A minibinder against a bacterial CGNR zinc finger protein

A lone histidine stood among the charged and polar side chains on a helical face of our target, a bacterial CGNR zinc finger domain-containing protein. Nearby loops added greasier surface, and a 94-residue minibinder lay across both regions. Every structure and effect on binding described here came from a prediction model, not a laboratory test.

The target sequence: MATTEISDLTQIADHPVLNLLNTVPMVDGALVDSLQADADVLAWLSHAGFRSIAKPPAPRNSLLQAARHLREQIRTAIEDREAGNPINRSVLNRMLSQGSSHAQLIEHPDGTFTTERIWPGNTPQQLLAPVAEAAADLLAHGDFNLIRRCEDTSCVLWFYDRTKSHQRRWCSMASCGNRNKVAAFRKRQQSEAL

The starting binder: NLLEEVKKANKKLEKAFKKNKKKLEGKIKRAINMFILRVKFFVEDNLPDDFGELVLKSARRLIKAADEIEDKKARKEIKKGLKAVEKALEKALQ

The predicted pose of the binder on its target:
């Protein structure tokens, strides 16, 4: 967990918005915020597939503060949606209105064309706007039967279950899944020995 | 200085949580742990009042969820700490 890179957490969540929530993992019994400086947010943006920049915006820590605010607002909305509770749409809509975007036609070196969504500017609000829009999309269109929290009681990670069985229980079989299977096996062995 | 009162209340909650941690079920334990961290973000990062309102809503839900804590002493200490943070947040957001 302390040695887990942001890119590893992206694969666990299987959705960039849930990956943002997972920047606060449980490590050795304590919650650790992987976002400690503006640079951590820029690295996260890049690894999560969002536009990033080389130099943090001014003032110092403004991007960190905005990212933490957005992350925790998203976490609460996702928790409320999962629980069937009302969400505070007015706060999220205000945050969405703080960014702007437009389409751009892009010609590539091989002669092909694409359209891309451009979020101009390097303010914290503009850098995070694509993330806020992705969160709004997840809240509107996501299947909250498949957006789940890890069943390991010592874990806080979220994931989007894209397996065919729709029965994924843990954020990672390689860690939380195996830990729970080993613990359950040992508990049965102790009970049978009594 | 109302934020300082929130900070003090959160430290008292954190102490009660650490004292009673082993008596708490995983789900409520995770929720309290995350709540303590969110209060720290509010106070230490000086985040805006709409974040404070989010944290206040969380406190009220956790107070209700804490009724399900089986150990009576843990339940009382955790609820006391949560209510202290709730009261401090209400003052800070007025």
């Amino acid at each position: 967990m302390a040695t887990t890179e942001i890119s590893d957490l992206t694969q666990i969540a299987d959705h960039p918005v849930l990956n943002l929530l997972n920047t606060v993992p449980m490590v050795d019994g304590a919650l650790v915020d992987s976002l400690q400086a503006d640079a951590d947010v820029l690295a996260w943006l890049s690894h999560a597939g969002f536009r990033s920049i080389a130099k943090p915006p001014a003032p110092r820590n403004s991007l960190l503060q905005a990212a933490r605010h957005l992350r925790e607002q998203i976490r609460t909305a996702i928790e409320d949606r999962e629980a069937g509770n009302p969400i505070n749409r007015s706060v999220l809509n205000r945050m969405l209105s703080q960014g702007s975007s437009h389409a751009q036609l892009i010609e590539h070196p091989d002669g092909t064309f694409t359209t891309e969504r451009i979020w101009p500017g390097n303010t914290p609000q503009q850098l995070l706007a694509p993330v806020a829009e992705a969160a709004a999309d997840l809240l509107a269109h996501g299947d909250f039967n498949l957006i789940r929290r890890c069943e390991d009681t010592s874990c806080v990670l979220w994931f989007y279950d894209r397996t065919k069985s729709h029965q994924r229980r843990w954020c990672s079989m390689a860690s939380c899944g195996n830990r729970n299977k080993v613990a359950a096996f040992r508990k049965r062995q102790q009970s049978e020995a009594l | 200085n109302l934020l300082e009162e929130v900070k003090k209340a959160n430290k008292k909650l954190e102490k009660a949580f650490k004292k009673n941690k082993k008596k708490l079920e995983g789900k409520i334990k995770r929720a309290i742990n995350m709540f303590i961290l969110r209060v720290k973000f509010f106070v230490e990062d000086n985040l805006p009042d709409d974040f404070g309102e989010l944290v206040l809503k969380s406190a009220r839900r956790l107070i209700k969820a804490a009724d399900e804590i089986e150990d009576k002493k843990a339940r009382k200490e955790i609820k006391k700490g949560l209510k202290a943070v709730e009261k401090a947040l209400e003052k800070a957001l007025q």

The binder met the target mainly through its second and third helices. A script chose the swaps, making each mutant from the running best. Residues belong to the binder unless I call them the target's.

1. Carrying tyrosine in place of Phe41, in the second helix, the binder was predicted to bind better than the start. Phenylalanine had rested against target Asp33, Arg68 and Glu72. Tyrosine stayed on Arg68 and hydrogen-bonded to Asp33, so a hydroxyl apparently suited this polar patch. This became the running best.

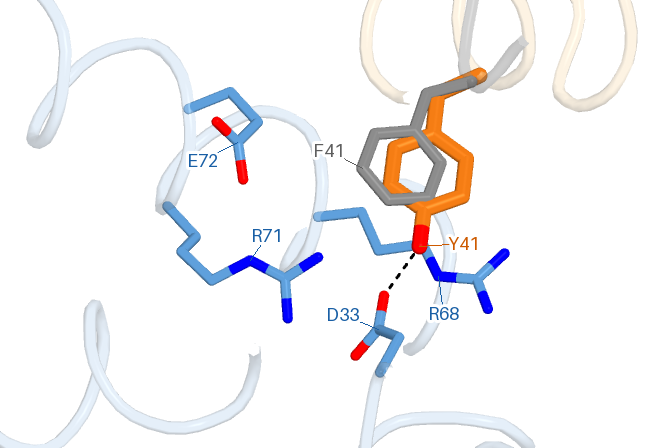
Tyrosine in place of Phe41 near target Asp33, Arg68, Arg71 and Glu72, with the old side chain gray, the new one orange and target residues blue. These views use one predicted model apiece and draw its polar contacts as dashes; the description keeps to bonds found in a majority of the models.

2. The model said arginine in place of Tyr41 weakened the interface. It turned the hydrogen bond with target Asp33 into a salt bridge, but brought positive charge against target Arg68. A neutral ring probably fitted these mixed charges better, and tyrosine stayed.

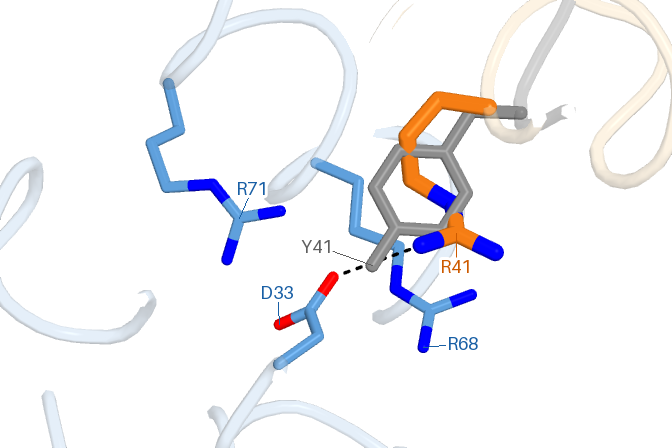
Arginine in place of Tyr41, with target Asp33, Arg68 and Arg71.

3. With aspartate in place of Met34, in the second helix, the binder's predicted binding fell far below the running best. Methionine had lain against target Leu31 and Arg75. The short acid gave up both, pairing with target Arg149 but sitting near the like-charged Glu79. The lost packing plausibly outweighed the new salt bridge.

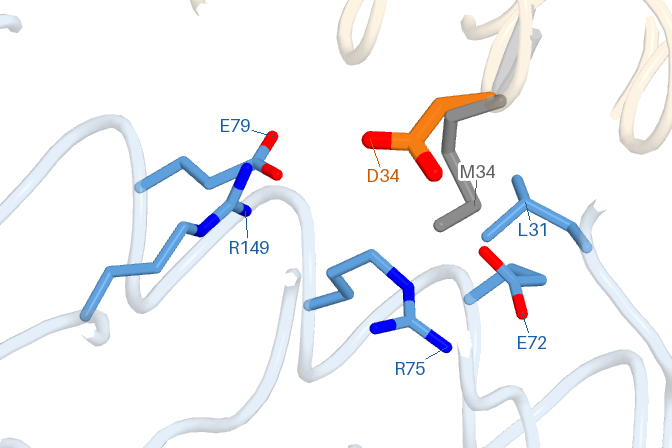
Aspartate in place of Met34, with target Leu31, Arg75, Glu79 and Arg149.

4. Per the model, arginine in place of Asp50, in the third helix, sharply lowered affinity. Aspartate had made a hydrogen bond to target His69 and a salt bridge to target Arg94. Arginine lost both, although it still touched target Val91. Facing Arg94 with another positive charge was the likely cost.

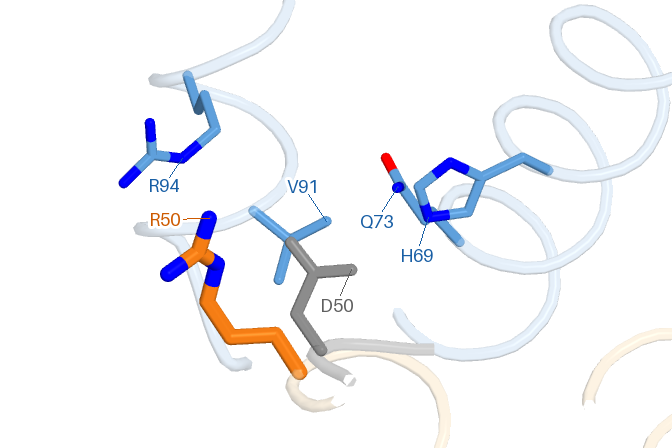
Arginine in place of Asp50, with target His69, Val91 and Arg94.

5. As for alanine in place of Leu37, in the second helix, predicted binding went down steeply. Leucine had leaned on target Leu31, and the mutant could not be placed reliably on the target. Removing hydrophobic bulk may have mattered, but there were no trustworthy new contacts to inspect.

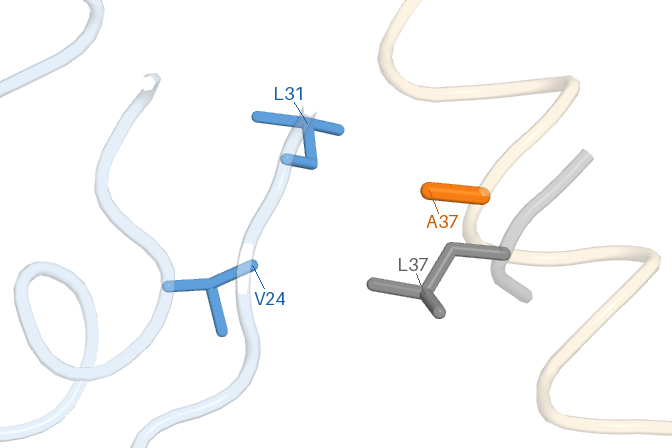
Alanine in place of Leu37, with target Val24 and Leu31.

6. From what the model said, arginine in place of Met34 likely enhanced binding. Like methionine, it lay along target Leu31 and Arg75, despite sharing the latter's charge. Elsewhere, Tyr41 gained a hydrogen bond to target Arg71, and Arg30 shifted its loop contacts. Arginine's long stem seemed to preserve the packing, though the source of the gain was unclear. The swap was carried forward.

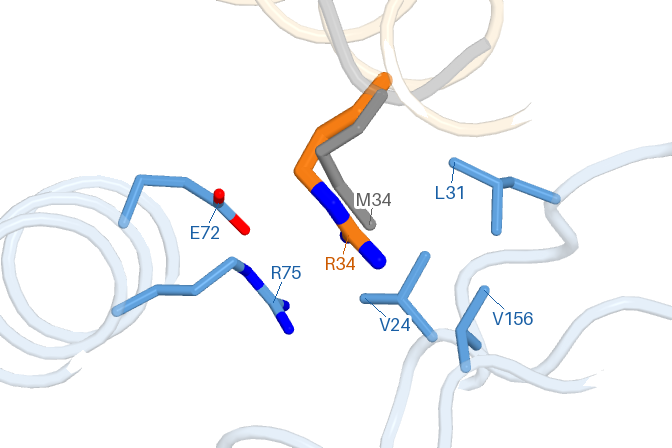
Arginine in place of Met34, with target Val24, Leu31, Glu72 and Arg75.

7. Carrying tyrosine in place of Pro48, leucine in place of Phe51 and tryptophan in place of Arg61, the binder was impaired in predicted binding. Tyr48, in the loop before the third helix, added target Gln65 to proline's contact with His69. Within that helix, Leu51 only grazed the target where phenylalanine had covered its His69 and Glu72, and Trp61 forfeited a salt bridge to target Asp80. No single swap could be blamed, and all were dropped.

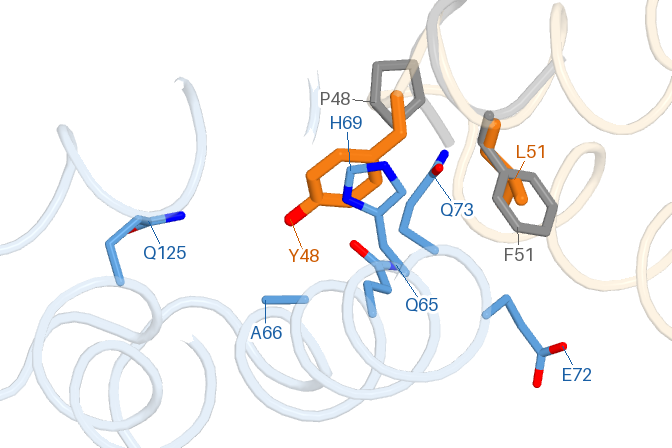
Tyrosine in place of Pro48 and leucine in place of Phe51, with target Gln65, His69, Glu72 and Gln73.

8. The model said lysine in place of Arg34 weakened the interface. Lysine formed a salt bridge with target Glu79 but left the target's Leu31 and Arg75. Positive charge alone was apparently not enough here, and arginine remained.

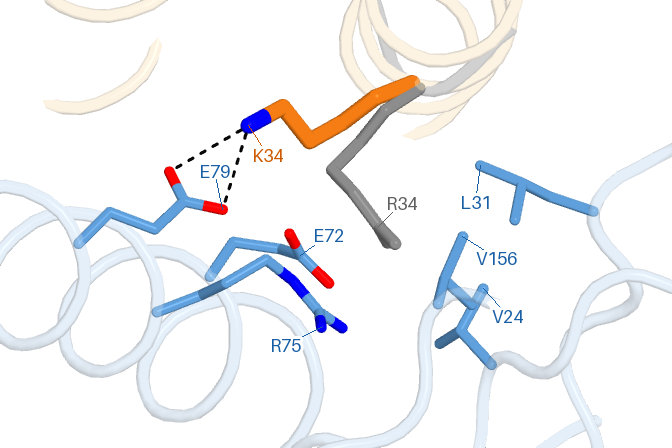
Lysine in place of Arg34, with target Leu31, Arg75 and Glu79.

9. With glutamine in place of Arg30, leucine in place of Asn33 and leucine in place of Phe51, the binder's predicted binding rose above the running best. In the second helix, Gln30 kept only target Val156 from arginine's loop contacts. Leu33 traded a hydrogen bond to the backbone of target Gly29 for packing on target Met26, while staying on Leu31. Leu51 held target His69 but let go of Glu72. Matching leucine to a greasy loop may have helped, though no swap was isolated. Together they became the running best.

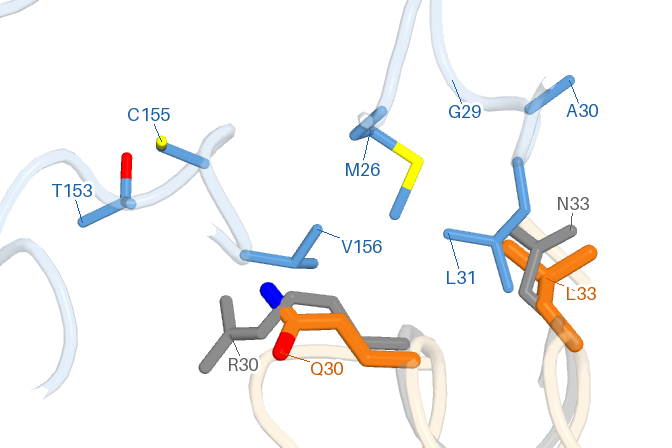
Glutamine in place of Arg30 and leucine in place of Asn33, with target Met26, Gly29, Leu31 and Val156.

10. Per the model, tyrosine in place of Leu54, in the third helix, greatly lowered affinity. Leucine had sat against target Gln73, whereas the ring lay on target Thr76. Hydrogen bonds from Arg38 to Thr76 and from the Asp50 backbone to Gln73 disappeared, suggesting that the extra bulk disturbed its neighbors.

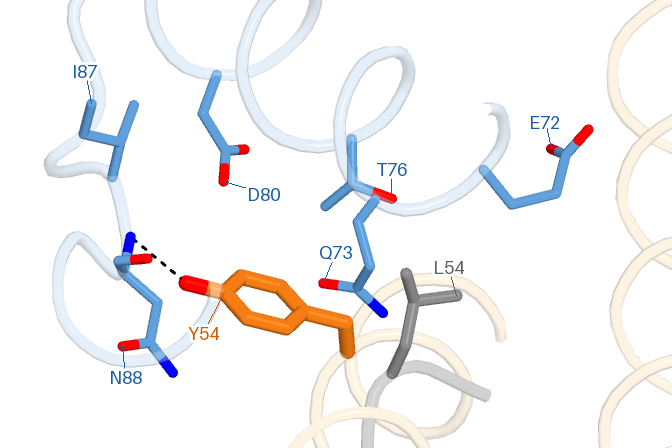
Tyrosine in place of Leu54, with target Glu72, Gln73 and Thr76.

11. As for lysine in place of Arg34, now in the newer background, predicted binding dropped a long way. Lysine retained target Leu31 and bridged to target Glu79, but it left the target's Arg75 and approached the like-charged Arg149. Every unfavorable swap here had lost the Arg75 contact, hinting that this packing mattered more than a salt bridge.

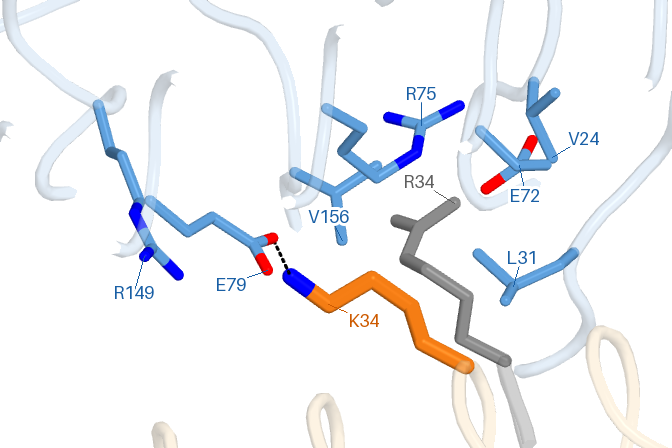
Lysine in place of Arg34, with target Leu31, Arg75, Glu79 and Arg149.

12. From what the model said, asparagine in place of Asp45, late in the second helix, likely diminished binding severely. Aspartate had nestled against target Gln65 and His69, hydrogen-bonding to both. The similarly sized amide merely brushed target Arg68, so those bonds probably depended on the carboxylate.

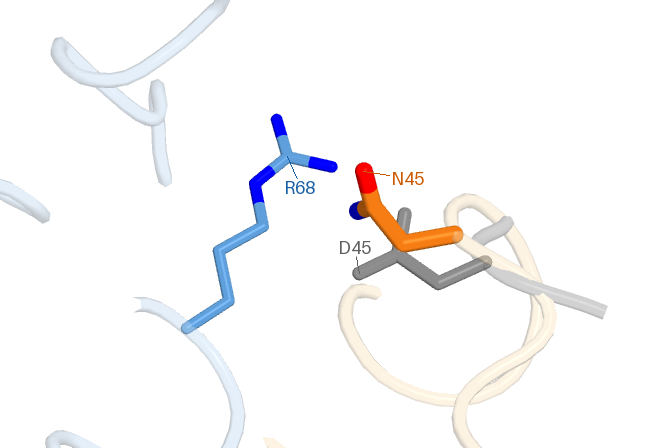
Asparagine in place of Asp45 near target Arg68, with the old binder laid onto the new pose.

13. Carrying valine in place of Leu37, the binder was heavily impaired in predicted binding, and no dependable pose emerged. In the running best, leucine only skimmed target Val24, so its contacts did not explain the loss. Valine is shorter and less comfortable in helices, which may have contributed.

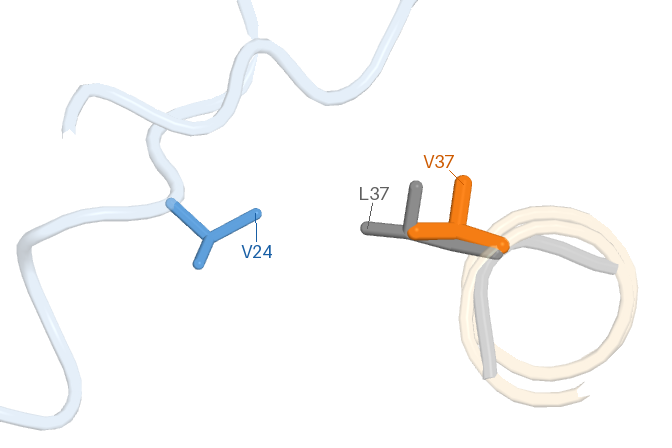
Valine in place of Leu37 near target Val24, with the mutant laid onto the earlier design's pose.

14. The model said lysine in place of Gln30, isoleucine in place of Arg38 and methionine in place of Asp45 greatly weakened the interface. All lay in the second helix. Lys30 kept target Val156 and added backbone hydrogen bonds from the target's Asp152 and Cys155. Ile38 still touched target Glu72, but lost arginine's salt bridge to it and hydrogen bond to target Thr76. Met45 lay on target Leu64 and Gln65 without aspartate's hydrogen bonds. The polar losses plausibly dominated, though the swaps could not be separated.

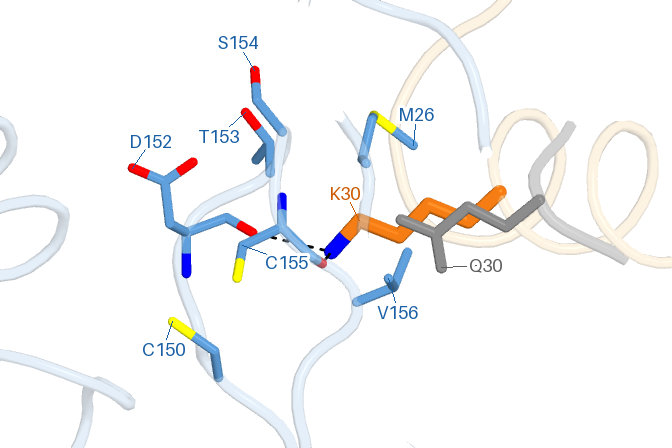
Lysine in place of Gln30, with target Asp152, Thr153, Cys155 and Val156.

15. With tryptophan in place of Leu37, the binder's predicted binding sank far below the running best. Leucine's light touch on target Val24 gave way to an uncertain placement of the whole binder. Larger and smaller side chains had now both fared poorly, suggesting a need for leucine's particular shape.

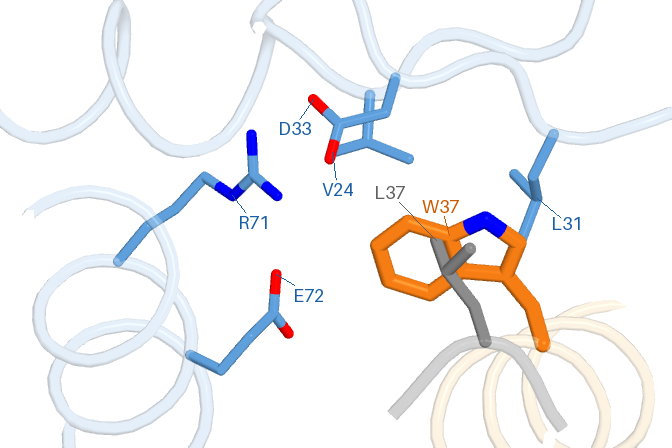
Tryptophan in place of Leu37, with target Val24, Leu31, Arg71 and Glu72.

16. Per the model, glutamate in place of Leu37, proline in place of Glu53 and isoleucine in place of Leu54 drastically lowered affinity. Leu37 had been near target Val24 and Leu54 on target Gln73, while Glu53 had no consistent partner. The mutant gave no credible pose. Losing Leu37 or putting proline within the third helix could each have been responsible.

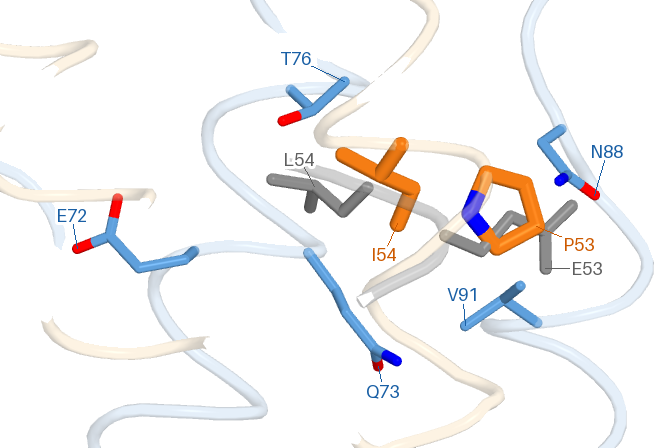
Isoleucine in place of Leu54 and proline in place of Glu53, with target Glu72, Gln73, Thr76 and Val91.

The overall best was mutant 9, carrying Gln30, Leu33, Arg34, Tyr41 and Leu51. It was predicted to bind far better than the start, with a confidently modelled interface.

Its sequence: NLLEEVKKANKKLEKAFKKNKKKLEGKIKQAILRFILRVKYFVEDNLPDDLGELVLKSARRLIKAADEIEDKKARKEIKKGLKAVEKALEKALQ

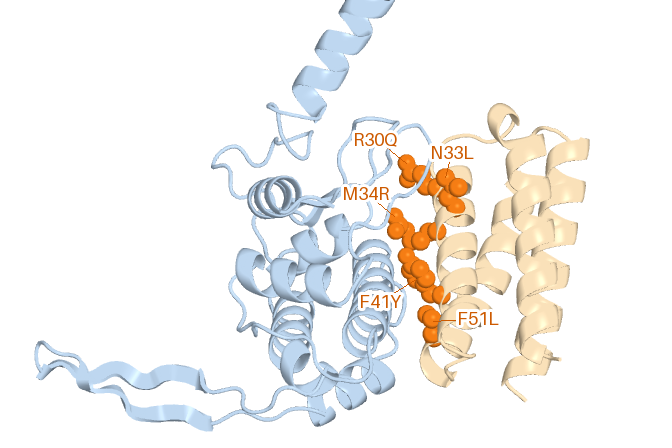
The whole final complex, with the target pale blue, the binder pale orange and side chains that differ from the start as orange spheres.

So what did this target want? Along the binder's second helix, the predictions favored arginine at 34, lying on target Leu31 and Arg75, and leucine at 37, despite its sparse contacts. They favored tyrosine at 41, between target Asp33 and Arg68, and aspartate at 45, bonding to target Gln65 and His69. In the third helix, they preferred aspartate at 50, facing target Arg94, and leucine at 54, against target Gln73.

Support was less direct for Gln30, Leu33 and Leu51, and for the arginines at 38 and 61 that paired with target Glu72 and Asp80, since those positions changed only in combinations. The predictions argued against replacing Leu37, removing the acid at 45, putting arginine at 41 or 50, adding a bulky ring at 54, or trading the packing at 34 for a salt bridge.